Scientist: The target is cytochrome C from Enterovibrio: MIKTTSFVSLSVAALLSVSAATASDFSSQVDARQSSFLSMADNLRQMKKLEDGSDSDWEQIKTLALENAKIMSELPVMFPEGSAQGSKSKDAVWSKWDKFESGLVSLGGEFDVMALAADEQNAKALKSAMKTADRSCKSCHRAFRAKW

The starting design is a nanobody: QVQLVESGGGLVQAGGSLRLSCAASGRISGFKIMGWFRQAPGKEREFVAAIFYSGAITYYADSVKGRFTISRDNAKNTVYLQMNSLKPEDTAVYYCAASSRADSTSLEYFEPDYWGQGTQVTVSS

In silico complex, binder last:
């Protein structure tokens, strides 16, 4: 019954790979932010499915929203300057960093609102936050993503 | 109807620690943003820290970054301020604050709807 053969996905040593930054090997940061965006998008899609019809799995919606709020809060550190190579990020990410970071924080705030709405079982507030998040995704994609 | 009640203030030596608590009561089970402000004698009230519902989004005044940690327990409808490495300059009345505004996702829009009565923190040198 106990199957704990999964290994620590990323070792502490991977977090210490900041030596020799002049070679600009940011592949792990690029992979991390791409995985983070994919996870966020998948979680949002799942929340929309659960919110449709007569589904009342408010705890699952809350869990996914909380996970997305956390993902968004962690994203800024995955965009070190010089990490555009090998990614779909425009240079505008770094030349307009305040706007980019503010957009990530704002989107995280919408997931925060979704979590509160799920805790209150407030379908109207949940749907409203989902619509705002969708607009933010499209707006951010247009401004900061070259091709996705 | 909604009340914010602070506790945990007191007298402490410089370099010491205190933990403030703020319990919210009333019909609302949670607030979008909860936080702390402080006011020293003869000074304007100033922002200290804020935390959003999920706990994932936090803000700190520059003067307290690295020394203070804000957290919340939504099951208890309570926000905490862990204050470490206290300095005499931290002496103030500390006020709990909260906002239920659903459309604010940044600190620049933290306009508290509710305030506590305050708790005195005194840091002696």
């Amino acid at each position: 019954m106990i199957k704990t053969t999964s290994f620590v996905s990323l070792s502490v040593a991977a977090l210490l790979s900041v030596s020799a930054a002049t070679a600009s090997d940011f592949s792990s940061q690029v992979d991390a932010r791409q995985s983070s965006f994919l996870s966020m998008a998948d979680n949002l899609r799942q929340m929309k499915k659960l919110e449709d019809g007569s589904d009342s799995d408010w705890e699952q919606i809350k869990t996914l929203a909380l996970e997305n709020a956390k993902i968004m809060s962690e994203l800024p550190v995955m965009f070190p300057e010089g990490s555009a190579q090998g990614s779909k990020s425009k240079d505008a990410v770094w030349s307009k960093w305040d706007k980019f970071e503010s957009g990530l924080v704002s989107l995280g705030g919408e997931f925060d609102v979704m979590a509160l709405a799920a805790d209150e079982q407030n379908a109207k507030a949940l749907k409203s936050a989902m619509k705002t998040a969708d607009r933010s995704c499209k707006s951010c994609h247009r401004a900061f993503r070259a091709k996705w | 109807q909604v009340q914010l009640v602070e506790s945990g203030g007191g007298l402490v030596q410089a370099g010491g620690s205190l933990r403030l608590s703020c319990a919210a009561s009333g019909r609302i089970s949670g607030f979008k943003i909860m936080g702390w402000f402080r006011q020293a004698p003869g000074k304007e009230r100033e922002f200290v820290a804020a935390i959003f519902y999920s706990g994932a989004i936090t803000y700190y005044a520059d003067s307290v970054k690295g020394r203070f940690t804000i957290s919340r327990d939504n099951a208890k409808n309570t926000v905490y301020l862990q204050m470490n490495s206290l300095k005499p300059e931290d002496t103030a009345v500390y006020y709990c604050a909260a906002s239920s505004r659903a459309d604010s996702t940044s600190l620049e829009y933290f306009e508290p709807d509710y305030w506590g009565q305050g708790t005195q923190v005194t840091v002696s040198s």

How does it sit?

Colleague: Its loops lie against a helical surface. In CDR2, binder Y53 rests on target A115, L116 and D119, hydrogen-bonding to D119 and, through its backbone, to D112. Binder S54 bonds to target D112 through both backbone and side chain, and A56 meets target A69. K32 in CDR1 touches target V113, and T105 in CDR3 touches target G109. Numbering is sequential along each chain. All structures and binding effects here are computed, not measured.

Scientist: What happens in the first round, with S29L/F52T/Y53F?

Colleague: The modelled interaction gets much weaker, with no reliable pose. Phenylalanine lacks the hydroxyl that Y53 offers target D119. That may matter, though the lightly engaged binder S29 and F52 change too.

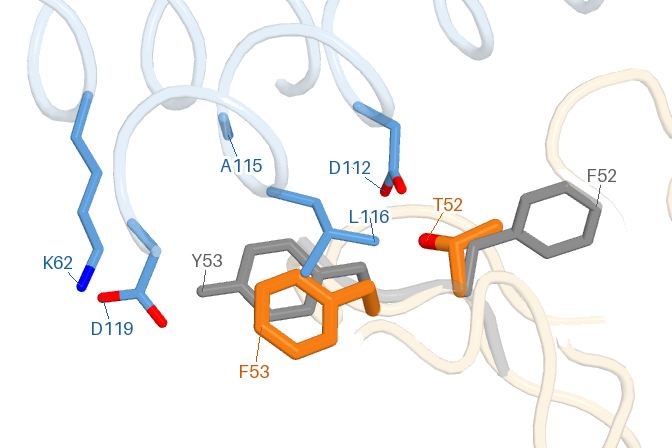
Y53F and F52T overlaid on the earlier pose near target D112 and D119, with old side chains gray, new ones orange and target residues blue. Dashes in these pictures mark polar contacts in a single prediction; the text follows the consensus of the predictions, so the two can differ.

Scientist: And S54M/A56D/T105N?

Colleague: Predicted binding is far weaker, and the placement is uncertain. Methionine cannot replace serine's hydroxyl bond to target D112, and aspartate brings charge to a small nonpolar contact with target A69. Either could hurt.

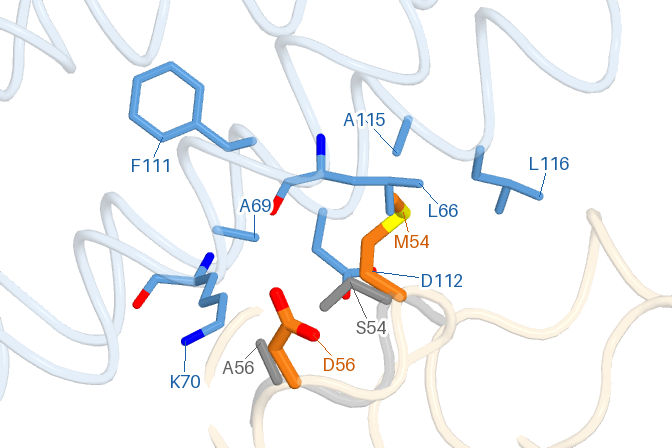
S54M and A56D on the earlier pose, near target A69 and D112.

Scientist: What about Y53Q/G55A/A102G?

Colleague: The modelled interaction weakens sharply, leaving no trustworthy pose. Glutamine removes the ring covering target A115 and L116, while exchanging glycines and alanines may alter the loops' shapes.

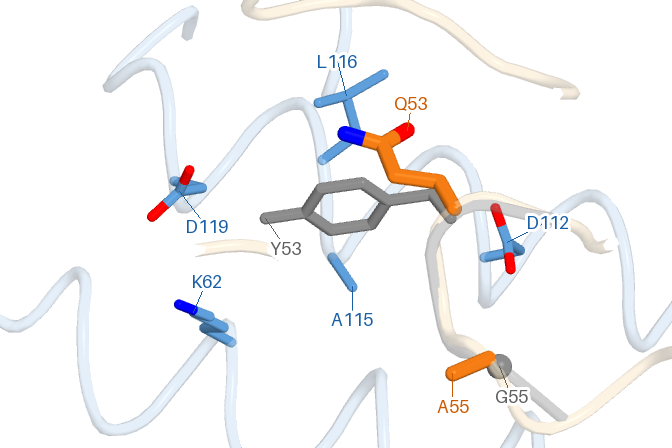
Y53Q and G55A on the earlier pose, near target D112, A115 and L116.

Scientist: How does Y53L/T105K fare?

Colleague: Much weaker in the prediction, without a settled pose. Leucine is hydrophobic but cannot hydrogen-bond to target D119, and lysine puts a long, charged chain where threonine meets target G109.

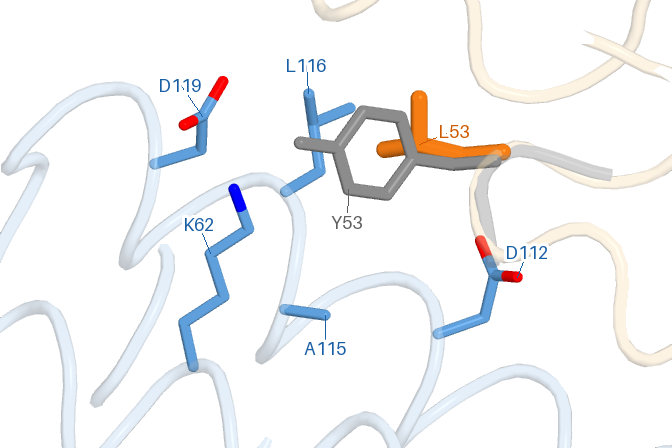
Y53L on the earlier pose, near target L116 and D119.

Scientist: And Y53D/A56F/Y59L?

Colleague: Computed binding falls steeply, and no dependable pose emerges. Aspartate may be repelled by target D112 and D119, and phenylalanine may crowd target A69. Binder Y59 only grazes target V105 beforehand.

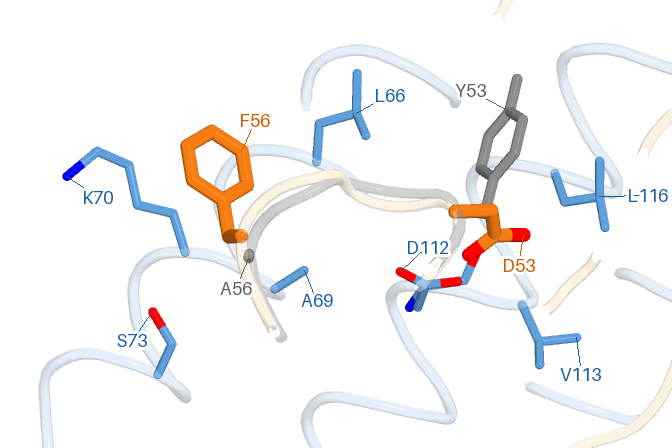
Y53D and A56F on the earlier pose, near target A69, D112 and L116.

Scientist: What does Y53I/T105N do?

Colleague: It greatly weakens the modelled interaction. The new contacts are uncertain, but isoleucine has neither the flat ring nor the hydroxyl that tyrosine uses at target L116 and D119. The share due to T105N is unknown.

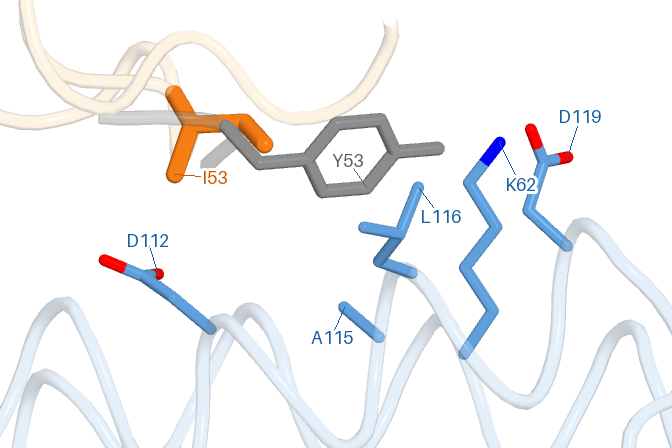
Y53I near target A115, L116 and D119.

Scientist: And K32T/Y53R?

Colleague: Predicted binding is much weaker, with no clear placement. Arginine might seem suited to target D119, but it replaces an aromatic surface, and threonine may be too short to reach target V113 as lysine does.

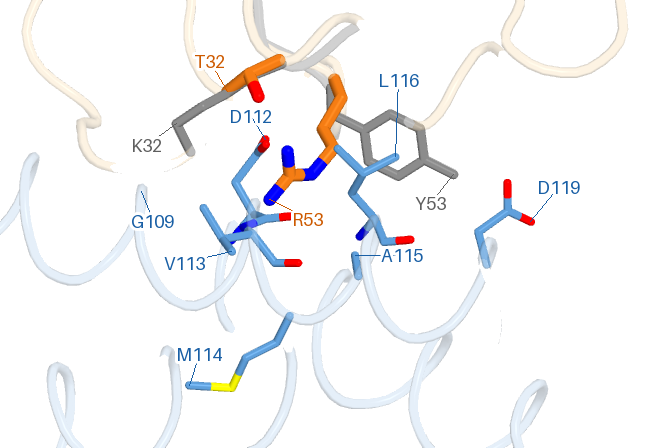
Y53R and K32T on the earlier pose, near target V113 and D119.

Scientist: What comes of S29L/S54R?

Colleague: A far weaker modelled interaction, and no reliable pose. Binder S29 only brushes target D119 and E120, whereas S54 fits closely against target D112. Arginine may be too large there despite its complementary charge.

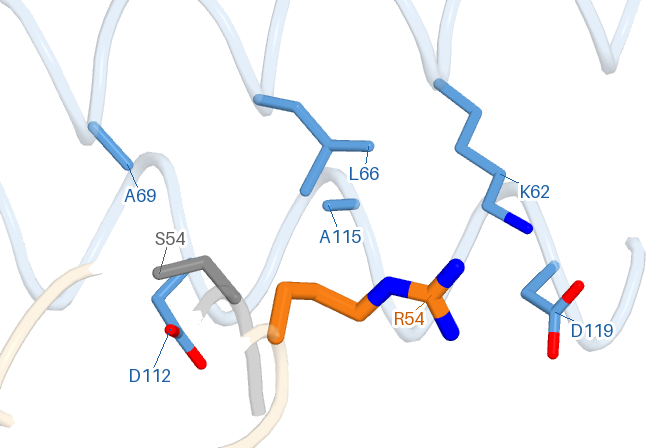
S54R on the earlier pose, near target L66, A69 and D112.

Scientist: How about F52N/Y59M?

Colleague: The computed interaction gets much weaker, and the pose is unresolved. The original rings make only glancing contact with target D112 and V105, respectively, so the contacts don't explain the loss.

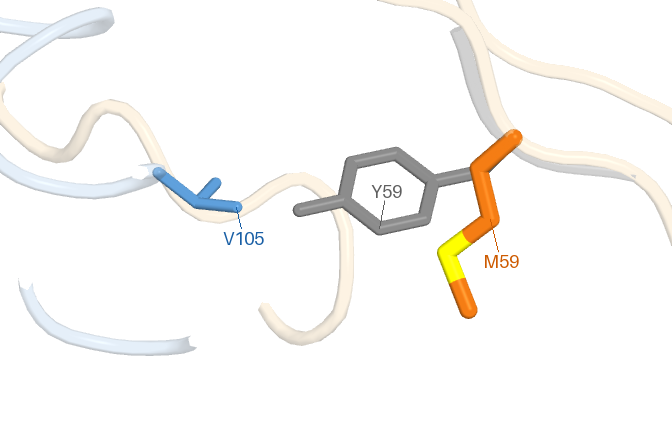
Y59M on the earlier pose, near target V105.

Scientist: And F52L/S54H?

Colleague: Predicted binding drops heavily, with no convincing pose. Both positions face target D112, where histidine may not fit as the small serine does. The starting design remains the running best.

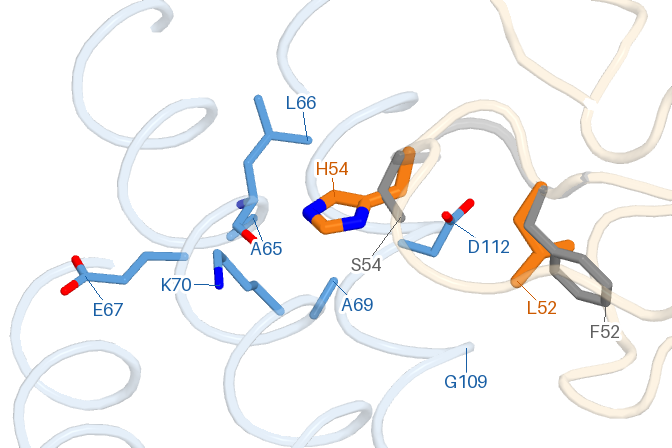
S54H and F52L on the earlier pose, near target L66, A69 and D112.

Scientist: What does I57F do?

Colleague: The modelled interaction gets stronger. In CDR2, isoleucine only skims target V105, G108 and G109. With phenylalanine the pose shifts, and the ring lies against target A69, S73, V105 and G108. These mostly small residues probably leave room for a broad, flat side chain. I57F is carried forward.

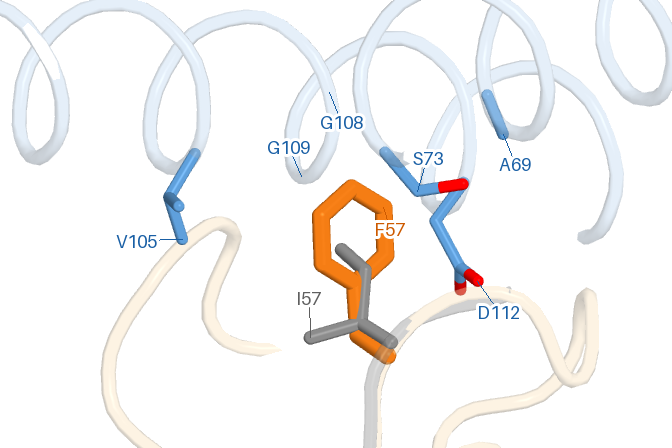
I57F near target A69, S73, V105 and G108.

Scientist: And F52N on that running best?

Colleague: Much weaker in the prediction. Binder F52 now rests against target D112, and with asparagine no credible pose remains. This single mutation suggests that the ring supports the interface or the loop's shape.

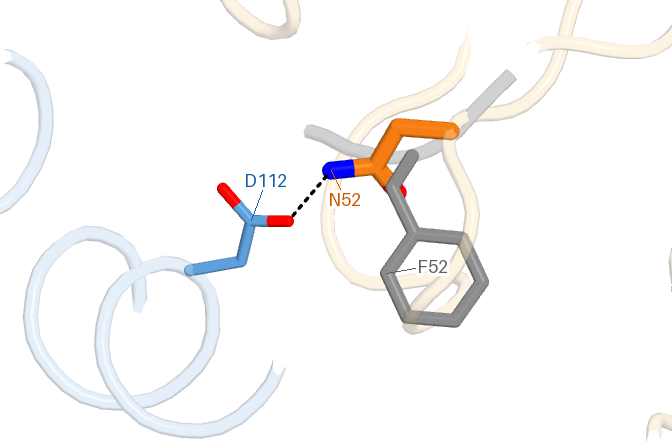
F52N near target D112.

Scientist: What about F57Y/T105G?

Colleague: Predicted binding strengthens, and both mutations join the running best. Tyrosine keeps the packing on target S73, V105 and G108, though not A69. Binder position 105 stays peripheral, with threonine grazing target S106 and glycine grazing target V105, S106 and G109. The contacts don't clearly explain the gain or assign it to either mutation.

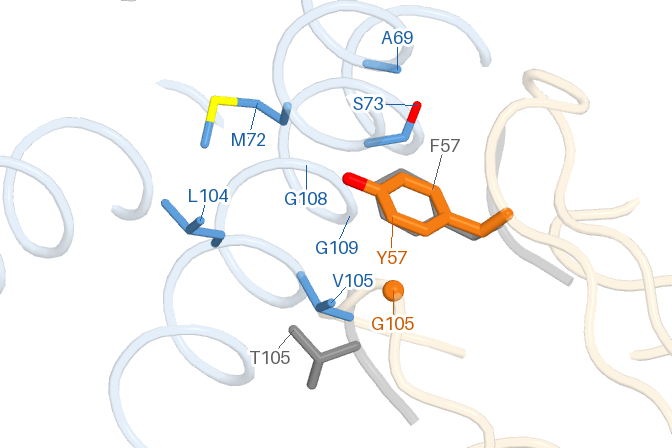
F57Y and T105G near target S73, V105, G108 and G109.

Scientist: How does D103P fare?

Colleague: The modelled interaction becomes far weaker. In CDR3, aspartate hardly reaches target E110, while proline settles against target G109. Binder K32 gains contact with target L116, but Y53 loses its packing on target D119, and S54 its packing on target D112. Those CDR2 losses may outweigh the gains in this background.

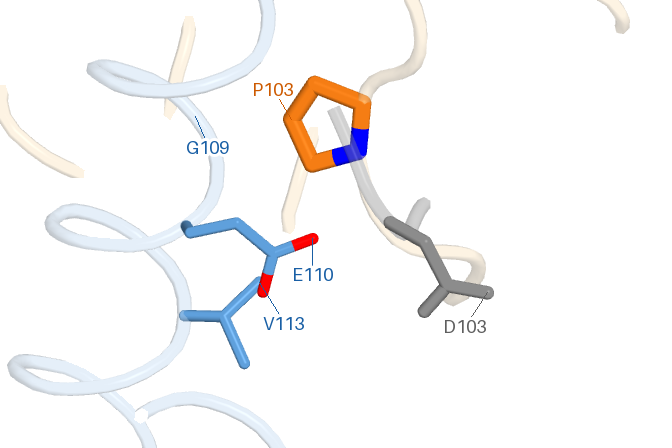
D103P near target G109, E110 and V113.

Scientist: And K32L/A56S?

Colleague: Computed binding is much weaker. In the running best, binder K32 forms a salt bridge with target D112 and a hydrogen bond to the backbone of target G109. Leucine gives these up while still touching target D112 and V113. Serine loosens the contact with target A69, and the same Y53 and S54 packing is lost as in the previous round. Either mutation could be responsible.

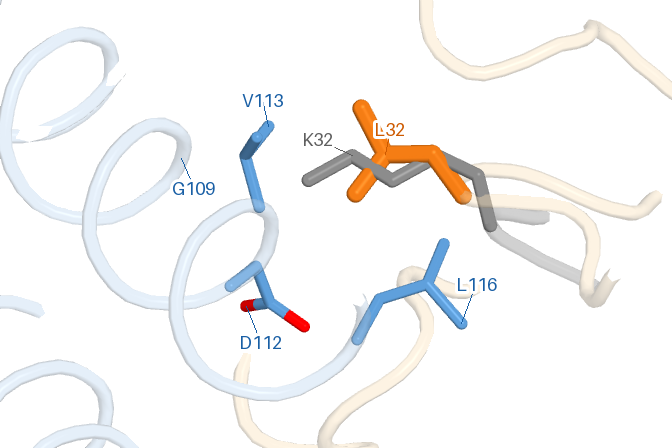
K32L near target G109, D112 and V113.

Scientist: What happens with K32L/S54T/D103P?

Colleague: The modelled interaction gets stronger, making this the running best. The pose shifts, and binder L32 trades lysine's polar bonds for packing that extends to target L116. T54 keeps serine's hydrogen bonds to target D112 and, with an extra methyl group, also reaches target L66 and A69. P103 replaces a faint contact at target E110 with a backbone hydrogen bond to target S106.

Elsewhere, binder I28 meets target E120, and Y57 gains packing on target M72 and a bond to the backbone of target L104. Since K32L and D103P each appear in an earlier losing round, the mutations probably depend on one another, though S54T is never tested alone.

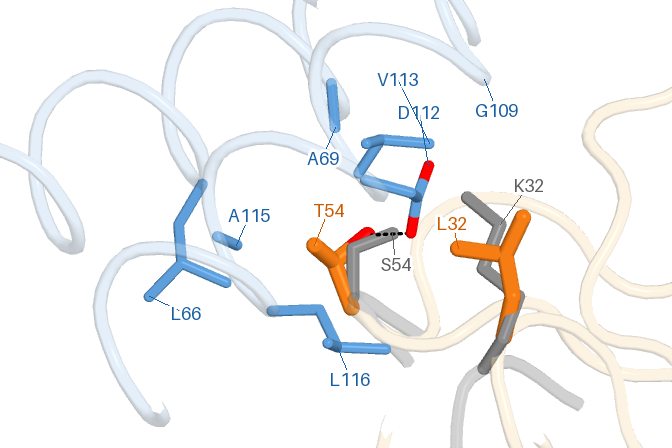
S54T and K32L near target L66, A69, D112 and L116.

Scientist: And A56S/Y57L?

Colleague: Predicted binding weakens greatly. Binder Y57 covers target M72, S73, V105 and G108 and bonds to the backbones of S73 and L104, whereas leucine merely brushes the surface. S56 still meets target A69, so the lost tyrosine seems the likelier cause. As the pose shifts, binder S29 replaces I28 at target E120, adding a hydrogen bond, and L32 leaves target L116.

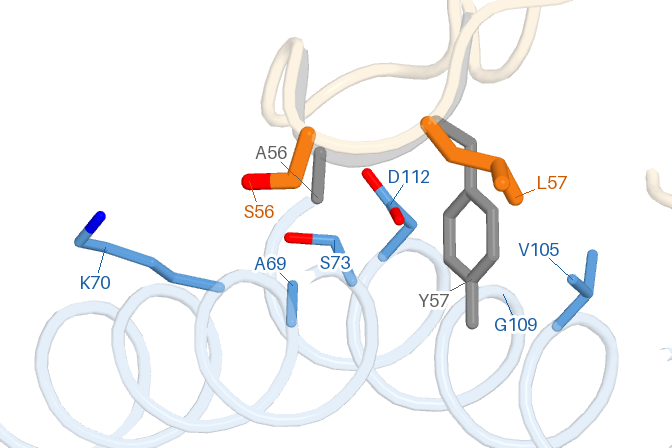
Y57L and A56S near target A69, S73 and V105, with the old binder laid onto the new pose.

Scientist: What does F52N do in this background?

Colleague: The modelled interaction gets weaker. Phenylalanine lies against target G109 and D112, while asparagine keeps only D112 and hydrogen-bonds to it. The pose shifts, bringing binder A102 against target G109. Binder Y53 now leans on target D112 but loses its backbone bond there and its packing on target D119, and I28 leaves target E120. The new bond apparently cannot repay that disturbance.

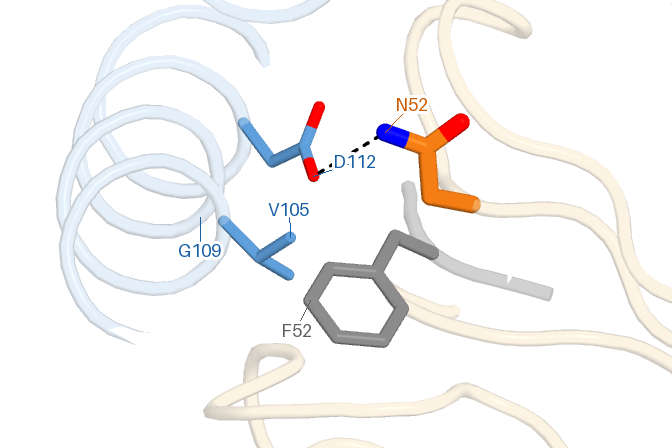
F52N near target V105, G109 and D112.

Scientist: Which design is best overall?

Colleague: The one carrying K32L/S54T/I57Y/D103P/T105G: QVQLVESGGGLVQAGGSLRLSCAASGRISGFLIMGWFRQAPGKEREFVAAIFYTGAYTYYADSVKGRFTISRDNAKNTVYLQMNSLKPEDTAVYYCAASSRAPSGSLEYFEPDYWGQGTQVTVSS

Its predicted interaction is much stronger than the starting design's, with moderate confidence in the interface.

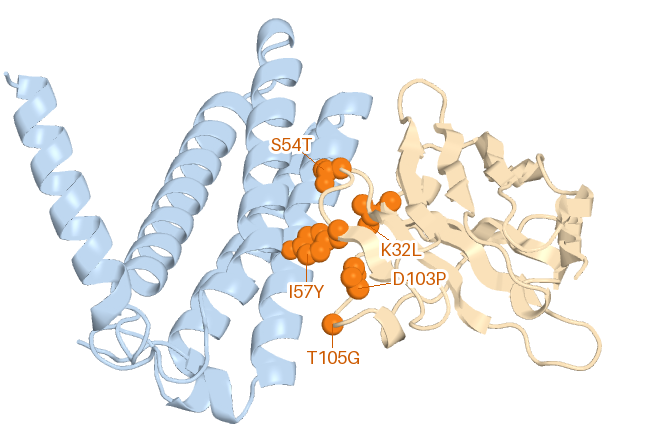
The final complex, with the target pale blue, the binder pale orange and side chains that differ from the start as orange spheres.

Scientist: So what does this target want from a binder?

Colleague: The predictions favor an interface carried by CDR2 and centered on target D112. That means phenylalanine at binder position 52, a small hydroxyl-bearing residue such as threonine at 54, alanine at 56, and an aromatic ring at 57 over target S73, V105 and G108. They also favor keeping Y53 against target A115, L116 and D119, although its replacements always come with other mutations. Binder L32 and P103 are favored together with T54, and should not be assumed to help separately.

The predictions argue against removing the rings at binder positions 52, 53 and 57, putting bulk at 54 or 56, or gaining a local contact at the expense of CDR2's fit against target D112 and D119.